# Substitutions in a minibinder against a putative pterin-4-alpha-carbinolamine dehydratase

The target is a putative bacterial pterin-4-alpha-carbinolamine dehydratase.

Target sequence: METKLDRQQVTEGMQKLNKWSLQNDQIERLLTFNNFTDAMKFVNKVAEIAEQEAHHPDIRIVYNRVTLGLSTHDAGGITQKDLQMARRIDSLAA

Starting binder: MAYSFVEILNLALMVTGAFSKEPSSEGAAYRAYLEEQGVPVGEDFYVRLSPGKDGSFEALTIYDEKRKREVEIPAEAFSEEALLDALRKLAAES

Modelled complex:
Amino acid sequence: METKLDRQQVTEGMQKLNKWSLQNDQIERLLTFNNFTDAMKFVNKVAEIAEQEAHHPDIRIVYNRVTLGLSTHDAGGITQKDLQMARRIDSLAA
Amino acid sequence: MAYSFVEILNLALMVTGAFSKEPSSEGAAYRAYLEEQGVPVGEDFYVRLSPGKDGSFEALTIYDEKRKREVEIPAEAFSEEALLDALRKLAAES
């Protein structure tokens, strides 16, 4: 069962993240790739993580720019599940 | 035939690549395919994949930024044919 984190808990959890921002009730990261092919490869790897965890991000794709948004709908906000997935995504982007 | 989240993303990414001002050879080939399917190619199309409540995706939305139009394909209605129909609707003169 996932529990919604308060603002302090989210901010503290985000200290371990790279280039994520807090937007309303979700954390977001914009990634820019050299070209569409690299963006496509990255998004497919993110999709694999989402399937493994049964937790899917909001994904916006504008050519070589990808915006990922994470929140937990059932909890009405951001949970540890979102922060953990963000860390996995940061590892992919490294 | 059911579509996985990854398969839906792959199709959406091919659409995005086909509408690039500087498409790869793969994007250019898919653009020609879309034209054969009656989809006139425009610029500044982009896609958003929205997550569902139950750990699946809820919908794929295709935006035509130039004409300020959009078409949404719910997850339960998604197929390659539904994607082509959505693109035809975006391309159609209103």
């Amino acid at each position: 069962m996932e529990t919604k984190l308060d603002r302090q808990q989210v901010t503290e959890g985000m200290q371990k993240l790279n280039k994520w921002s807090l937007q309303n009730d979700q954390i977001e990261r914009l990634l820019t790739f050299n070209n569409f092919t690299d963006a496509m490869k990255f998004v497919n790897k993110v999709a694999e993580i989402a399937e493994q965890e049964a937790h899917h991000p909001d994904i916006r794709i504008v050519y070589n720019r990808v915006t990922l948004g994470l929140s937990t709908h059932d909890a009405g906000g951001i949970t540890q599940k979102d922060l953990q997935m963000a860390r996995r995504i940061d590892s992919l982007a490294a | 035939m059911a579509y996985s989240f990854v398969e839906i993303l792959n199709l959406a990414l091919m659409v995005t690549g086909a509408f690039s001002k500087e498409p790869s050879s793969e994007g250019a080939a898919y653009r020609a395919y879309l034209e054969e399917q009656g989809v006139p190619v425009g610029e500044d199309f982009y896609v958003r994949l929205s997550p569902g409540k139950d750990g699946s995706f809820e919908a794929l939305t295709i935006y035509d930024e130039k004409r300020k139009r959009e078409v949404e394909i719910p997850a339960e209605a998604f197929s390659e044919e539904a994607l082509l129909d959505a693109l035809r609707k975006l391309a159609a003169e209103s």

All structures and binding outcomes here are computed predictions, with no affinity measurements behind them.

1. The starting binder is the first baseline. Its Leu9 packs on target Val43 and Ile59, Lys53 rests on target His73, and Gly55 hydrogen-bonds through its backbone to target His56. Would Leu9Phe, Lys53Ser and Gly55Leu compromise its hold? Yes, severely, by prediction. No reliable complex emerges, so contacts cannot explain the loss.

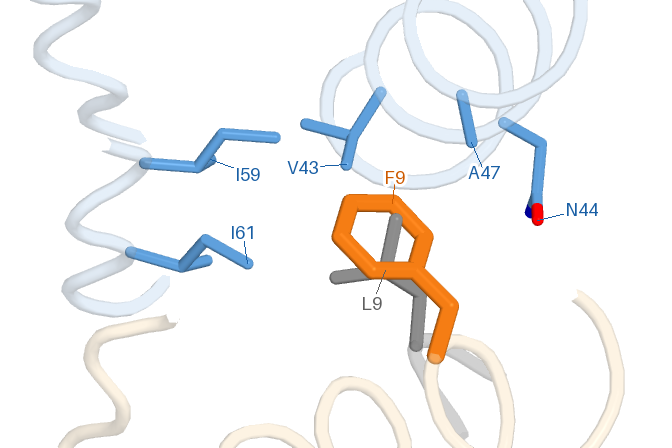
Leu9Phe near target Val43 and Ile59, with the old side chain gray, the new one orange and target residues blue. These views use one predicted model apiece and draw its polar contacts as dashes; the discussion ignores those that don't recur across predictions.

2. Binder Val6 grazes target Asn44 and Ala47, Thr16 meets target Phe36, and Pro51 lies against target His56, Pro57 and Asp58. Are Val6His, Thr16His and Pro51Tyr favourable together? No, they are predicted to be very unfavourable. The binder's placement becomes uncertain, possibly through crowding.

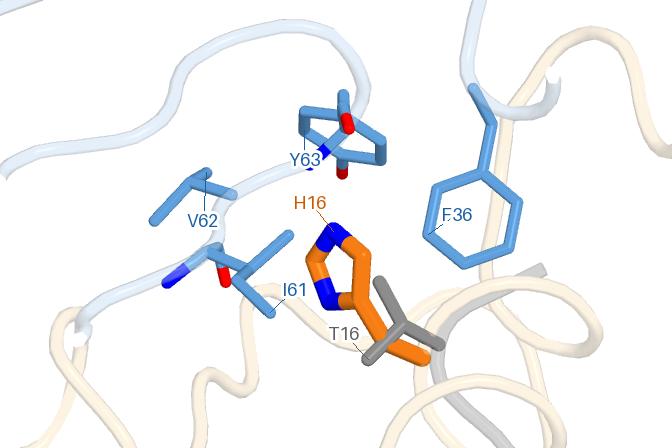
Thr16His near target Phe36 and Tyr63.

3. Binder Val47 pairs backbones with target Ile61 and packs against it. Does the binder attach better with Val47Lys, Leu9Phe and Gly55Asn? No, predicted attachment is far poorer, with no dependable pose. Lysine may bring charge into a nonpolar contact, but Leu9Phe is also suspect.

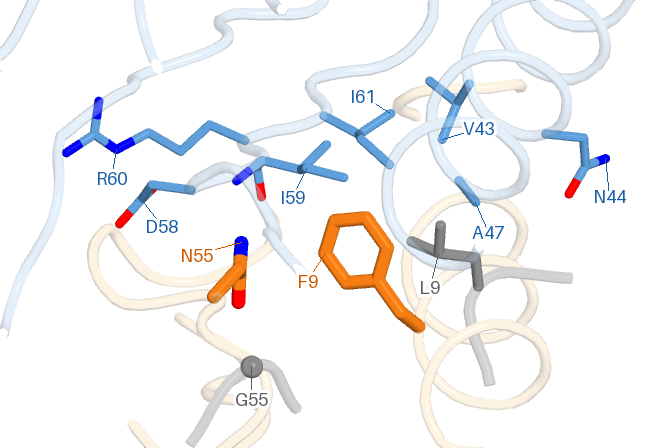
Leu9Phe and Gly55Asn, laid onto the earlier design's pose, near target Val43, Asp58 and Ile59.

4. Binder Leu13 nestles among target Phe36, Met40, Val43 and Ile61. Would Leu13Tyr with Pro51Leu loosen the grip? Yes, the predicted loss is large, and the binding mode is unresolved. Tyrosine's hydroxyl may suit this greasy patch poorly.

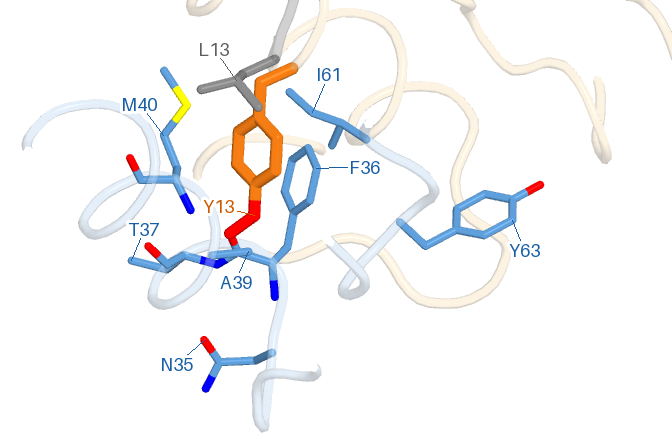
Leu13Tyr near target Phe36, Met40 and Ile61.

5. Binder Phe5 packs on target Ala47, Glu51, His56 and Ile59, while Ser56 brushes target His56. Do Phe5Asn, Lys53His and Ser56Asn favour binding? No, predicted binding is weaker. Binder Asn5 and His53 hydrogen-bond to target Glu51 and Asp74 respectively, which probably fails to repay the lost aromatic packing.

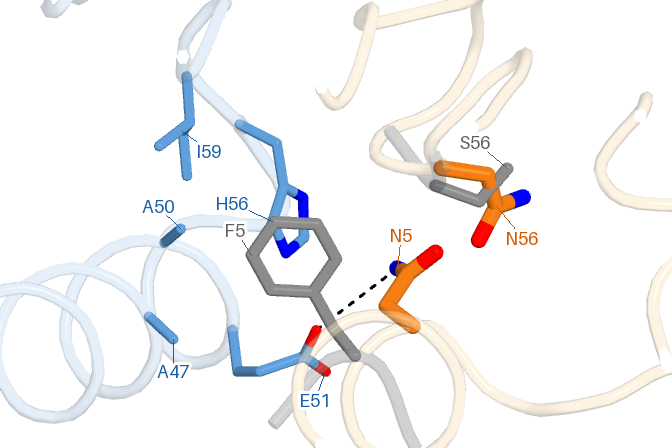
Phe5Asn and Ser56Asn near target Glu51 and His56.

6. Binder Ser50 only skims target Asp58. Is attachment better after Ser50Asn and Gly55Ile? No, it is predicted to be about as before, and the baseline stays. Binder Ile55 keeps the backbone bond to target His56 and reaches target Ala54, while Asn50 makes no lasting contact. Position 55 apparently has room for a side chain.

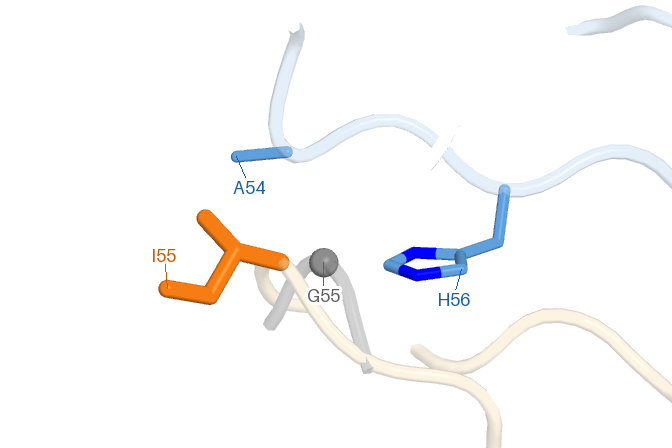
Gly55Ile beside target Ala54 and His56.

7. Binder Phe5 and Leu9 both touch target Ile59. Would Phe5Tyr and Leu9Tyr weaken the hold? Yes, greatly, in the prediction. Binder Tyr5 loses that contact, while Tyr9 keeps it and adds target Ala47. These contacts hardly explain the drop, though a ring may fit poorly at position 9.

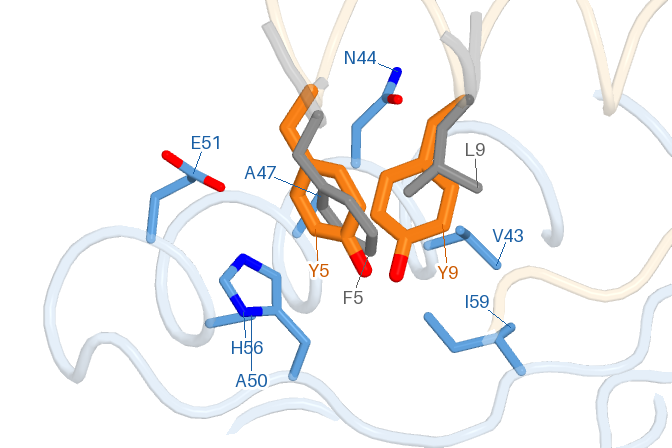
Phe5Tyr and Leu9Tyr near target Val43, Ala47 and Ile59.

8. Binder Arg48, next to the strand-pairing Val47, forms a salt bridge with target Asp58 and lies against target Arg60. Is Val47Leu with Arg48Gly a favourable change? No, it is computed to be strongly unfavourable, with no trustworthy pose. Glycine cannot form the bridge, and both substitutions may destabilize the strand.

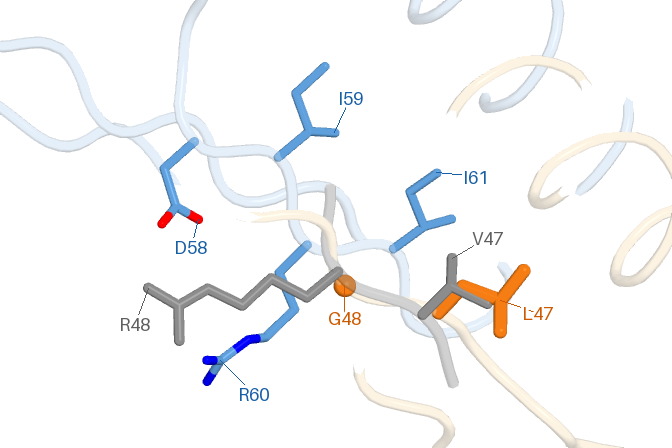
Val47Leu and Arg48Gly along target Asp58 to Ile61.

9. Binder Glu22 has no lasting target contact, unlike the well-packed Leu13. Does the mutant with Leu13Phe, Glu22Asn and Ser50Pro attach better? No, it is expected to match the baseline, which stays. Binder Phe13 keeps leucine's partners and adds target Ala39, and Asn22 makes a backbone hydrogen bond with target Tyr63. The patch seems to accept a wholly nonpolar ring.

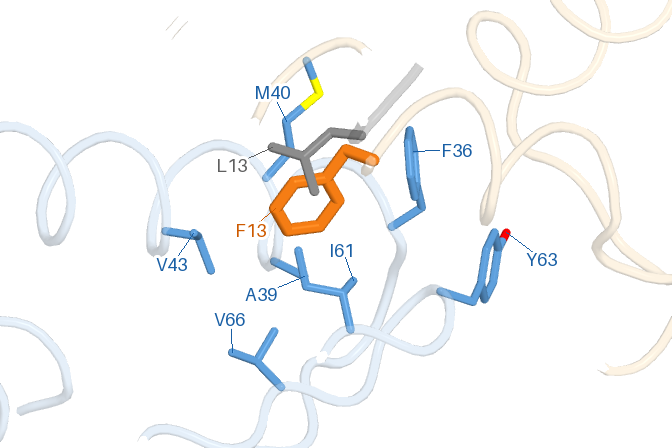
Leu13Phe among target Phe36, Ala39, Met40, Val43 and Ile61.

10. Binder Tyr46 rests on target Val62. Would Tyr46Asp with Pro51Leu compromise the hold? Yes, the modelled hold is far weaker. Binder Asp46 has no steady partner, Leu51 only grazes target Pro57 and Asp58, and Arg48 loses its salt bridge. Both ends of the strand appear to loosen.

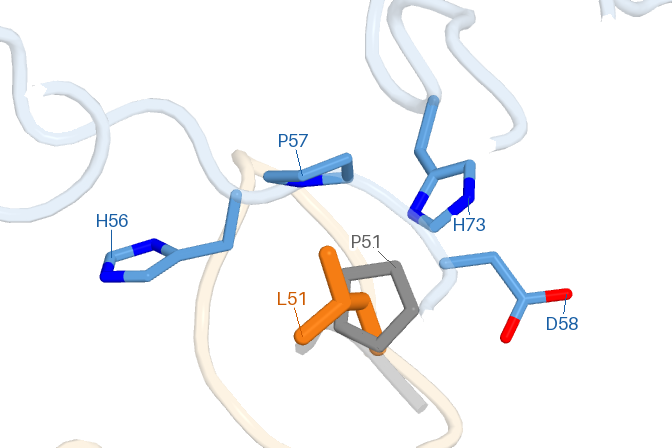
Pro51Leu near target Pro57 and Asp58.

11. Binder Leu49 pairs backbones with target Ile59. Are Leu49Arg, Val6Thr and Leu13Tyr favourable? No, predicted binding falls sharply and the pose is uncertain. Polar groups at positions 13 and 49 may clash with the nonpolar face of the target.

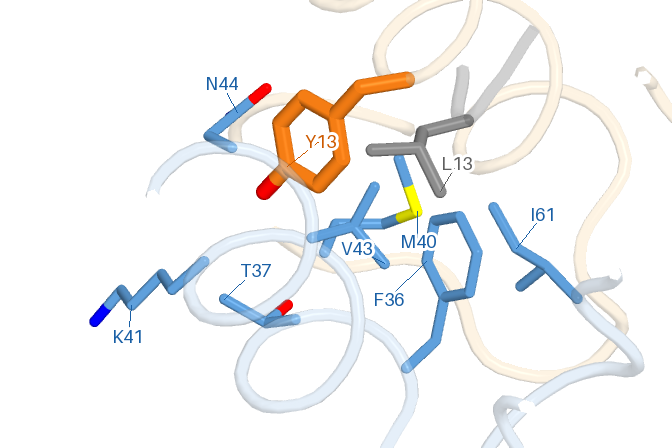
Leu13Tyr near target Phe36, Met40 and Val43.

12. Binder Val6 and Leu9 face the target's helix, and Pro51 sits by target Asp58. Do Val6Arg, Leu9Phe and Pro51Asp improve attachment? No, it is predicted to be much worse, with no credible complex. Binder Asp51 could repel target Asp58, and every mutant carrying Leu9Phe has lost its pose.

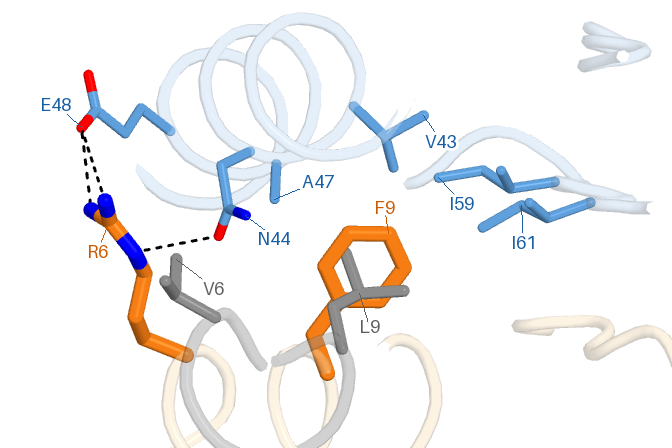
Leu9Phe and Val6Arg near target Val43, Asn44 and Ala47.

13. Binder Phe5 and Leu49 contact target Ile59 by side chain and backbone respectively. Would Phe5Met, Leu49Tyr and Ser50Pro loosen the grip? Yes, a large loss is predicted, with no settled placement. Ser50Pro was tolerated in mutant 9, which casts suspicion on the other two.

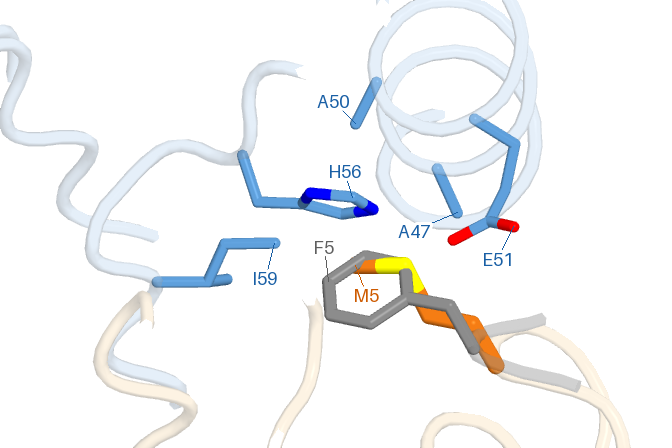
Phe5Met near target Ala47, Glu51 and Ile59.

14. Binder Phe5 packs on the target's helix, while Arg48 and Leu49 engage target Asp58 and Ile59. Are Phe5Pro, Arg48Lys and Leu49Tyr favourable? No, predicted binding is far worse, with no reliable pose. Lysine preserves the charge, so the lost ring or the bulky tyrosine seems a likelier cause.

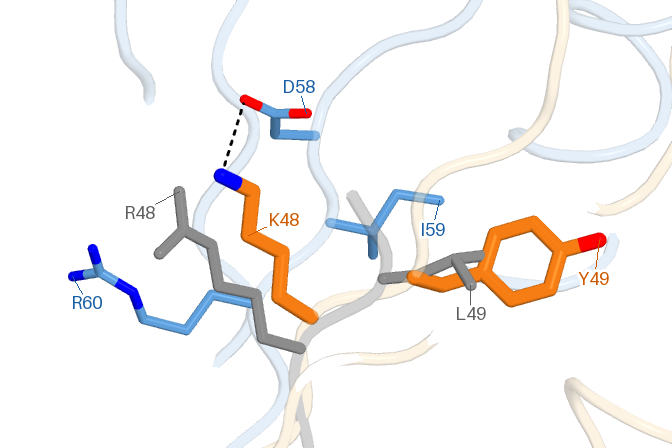
Leu49Tyr and Arg48Lys beside target Asp58, Ile59 and Arg60.

15. Binder Leu13 and Thr16 share target Phe36, and Tyr46 touches target Val62. Is attachment better with Leu13Tyr, Thr16Phe and Tyr46Phe? No, it is predicted to be worse. Both phenylalanines keep the old partners, but binder Tyr13 loses target Val43 and Ile61, suggesting that it cannot settle into the patch.

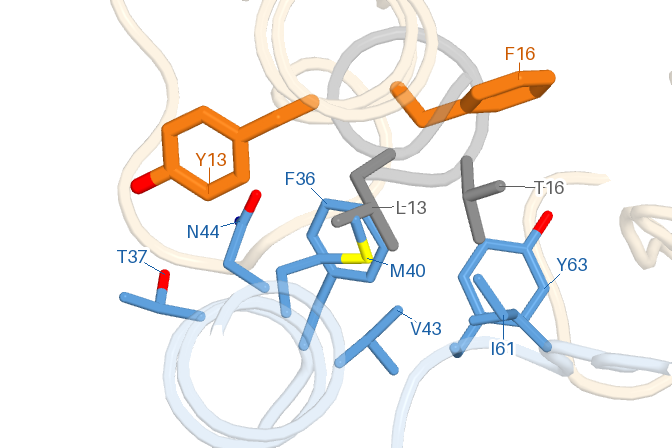
Leu13Tyr and Thr16Phe near target Phe36, Met40 and Ile61.

16. Binder Asp54 has no steady partner, whereas Phe5 packs between the target's helix and His56. Would Phe5Tyr with Asp54Asn compromise the hold? Unlikely; the predicted hold tightens greatly, and this mutant becomes the baseline. Binder Tyr5 keeps target Ala47, Glu51 and His56, and Asn54 gains a backbone hydrogen bond with target Asp74. Removing a negative charge near that aspartate may help, though neither substitution is tested alone. The result also points to Leu9Tyr as the trouble in mutant 7.

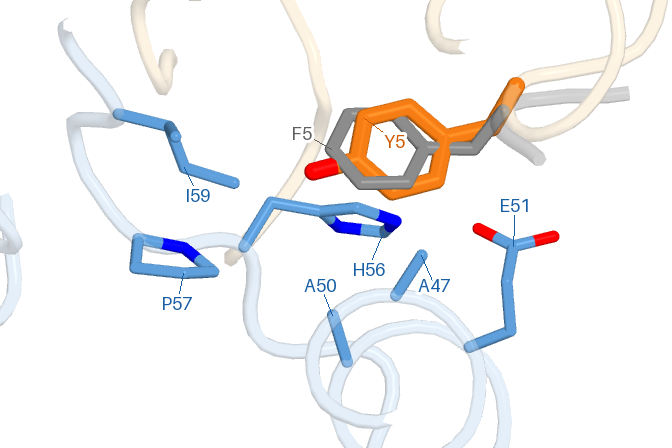
Phe5Tyr near target Ala47, Glu51 and His56.

17. In this baseline, binder Thr16 touches target Phe36 and hydrogen-bonds to the backbone of target Tyr63. Binder Gly27 has no lasting contact, and Pro51 packs on target Pro57 and Asp58. Are Thr16Val, Gly27Phe and Pro51Ser favourable? Yes, predicted binding improves, and all three enter the baseline. Binder Val16 packs on target Phe36 and Tyr63, Phe27 covers target Phe36 and Met40, and Ser51 hydrogen-bonds to target His73. Wider nonpolar cover and a small polar partner for the histidine may both contribute.

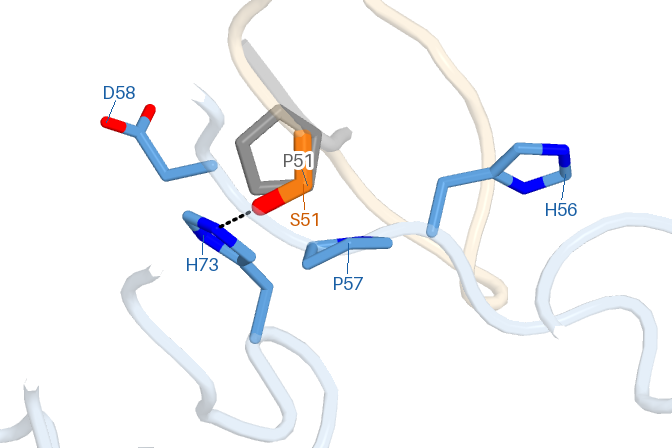
Pro51Ser near target Pro57, Asp58 and His73.

18. Binder Tyr5 meets target Glu51, Leu13 fills the nonpolar patch, and Ser51 bonds to target His73. Do Tyr5Phe, Leu13His and Ser51Asp improve attachment? No, it is predicted to be far poorer. Binder Phe5 keeps tyrosine's partners, but His13 loses target Val43 and Ile61, and Asp51, though bonded to His73, sits near target Asp58. Lost packing and charge repulsion are plausible causes.

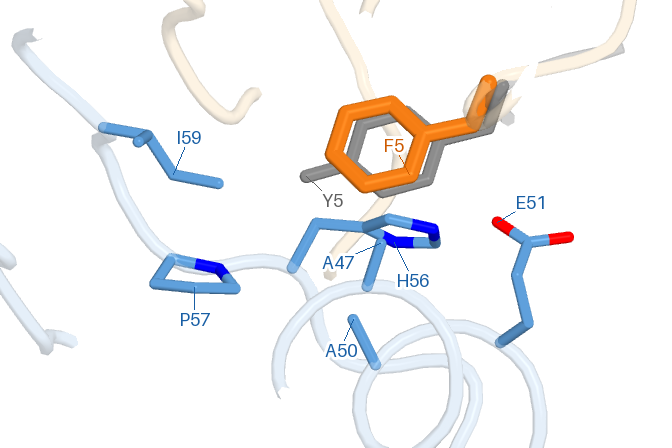
Tyr5Phe near target Ala47, Glu51 and His56.

19. Binder Lys53 now only brushes target His73 and Asp74, while Leu13 and Leu49 still engage target Ile61 and Ile59 respectively. Would Leu13His, Leu49Phe and Lys53Gln weaken the hold? Yes, the expected loss is large. Binder Phe49 packs on both isoleucines and Gln53 pairs backbones with target Asp74, but His13 again loses target Val43 and Ile61. Histidine is probably too polar here.

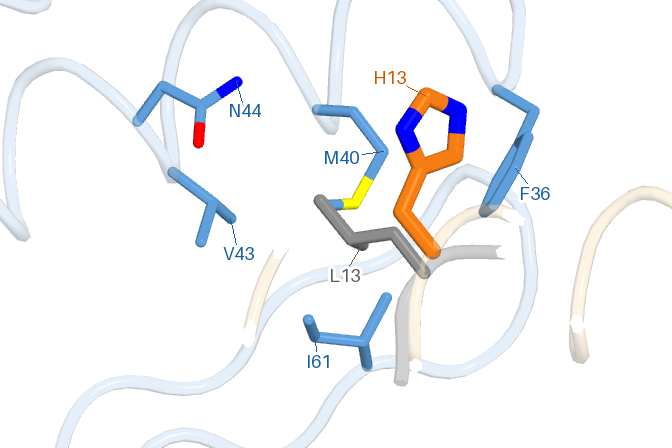
Leu13His near target Phe36, Met40, Val43 and Ile61.

The best design is mutant 17, which carries Phe5Tyr, Thr16Val, Gly27Phe, Pro51Ser and Asp54Asn. It has a confidently modelled interface and is predicted to bind far better than the starting binder.

Final binder: MAYSYVEILNLALMVVGAFSKEPSSEFAAYRAYLEEQGVPVGEDFYVRLSSGKNGSFEALTIYDEKRKREVEIPAEAFSEEALLDALRKLAAES

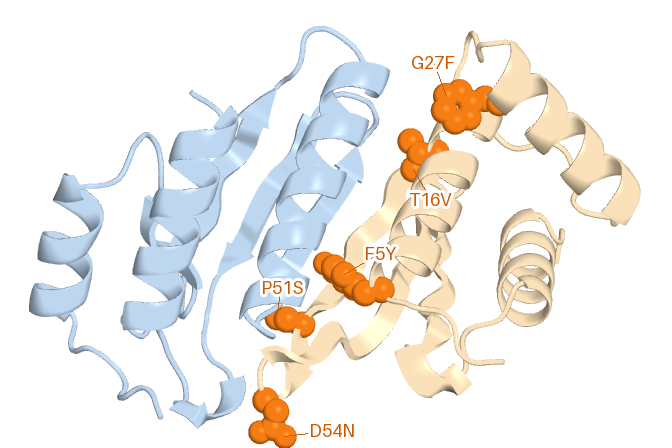
The final complex, with the target pale blue, the binder pale orange and side chains that differ from the start as orange spheres.

The predictions favour nonpolar cover for the target's patch of Phe36, Met40, Val43 and Ile61. The binder supplies it with leucine at 13 (phenylalanine seems tolerated), valine at 16 and phenylalanine at 27. Along the target's helix, they favour an aromatic ring at binder position 5, leucine at 9, and Asn10 bonded to target Asn44.

They also favour keeping binder Val47 and Leu49 paired with target Ile61 and Ile59, flanked by Tyr46 on target Val62 and Arg48 bridging to target Asp58. Toward target His73 and Asp74, small neutral polar residues fare best, namely serine at binder position 51 and asparagine at 54.

The binder substitutions to avoid, by these predictions, are rings at 9, tyrosine or histidine at 13, rings or arginine at 49, and large or acidic residues at 51. Each was tried only alongside other substitutions, so its individual cost remains an inference.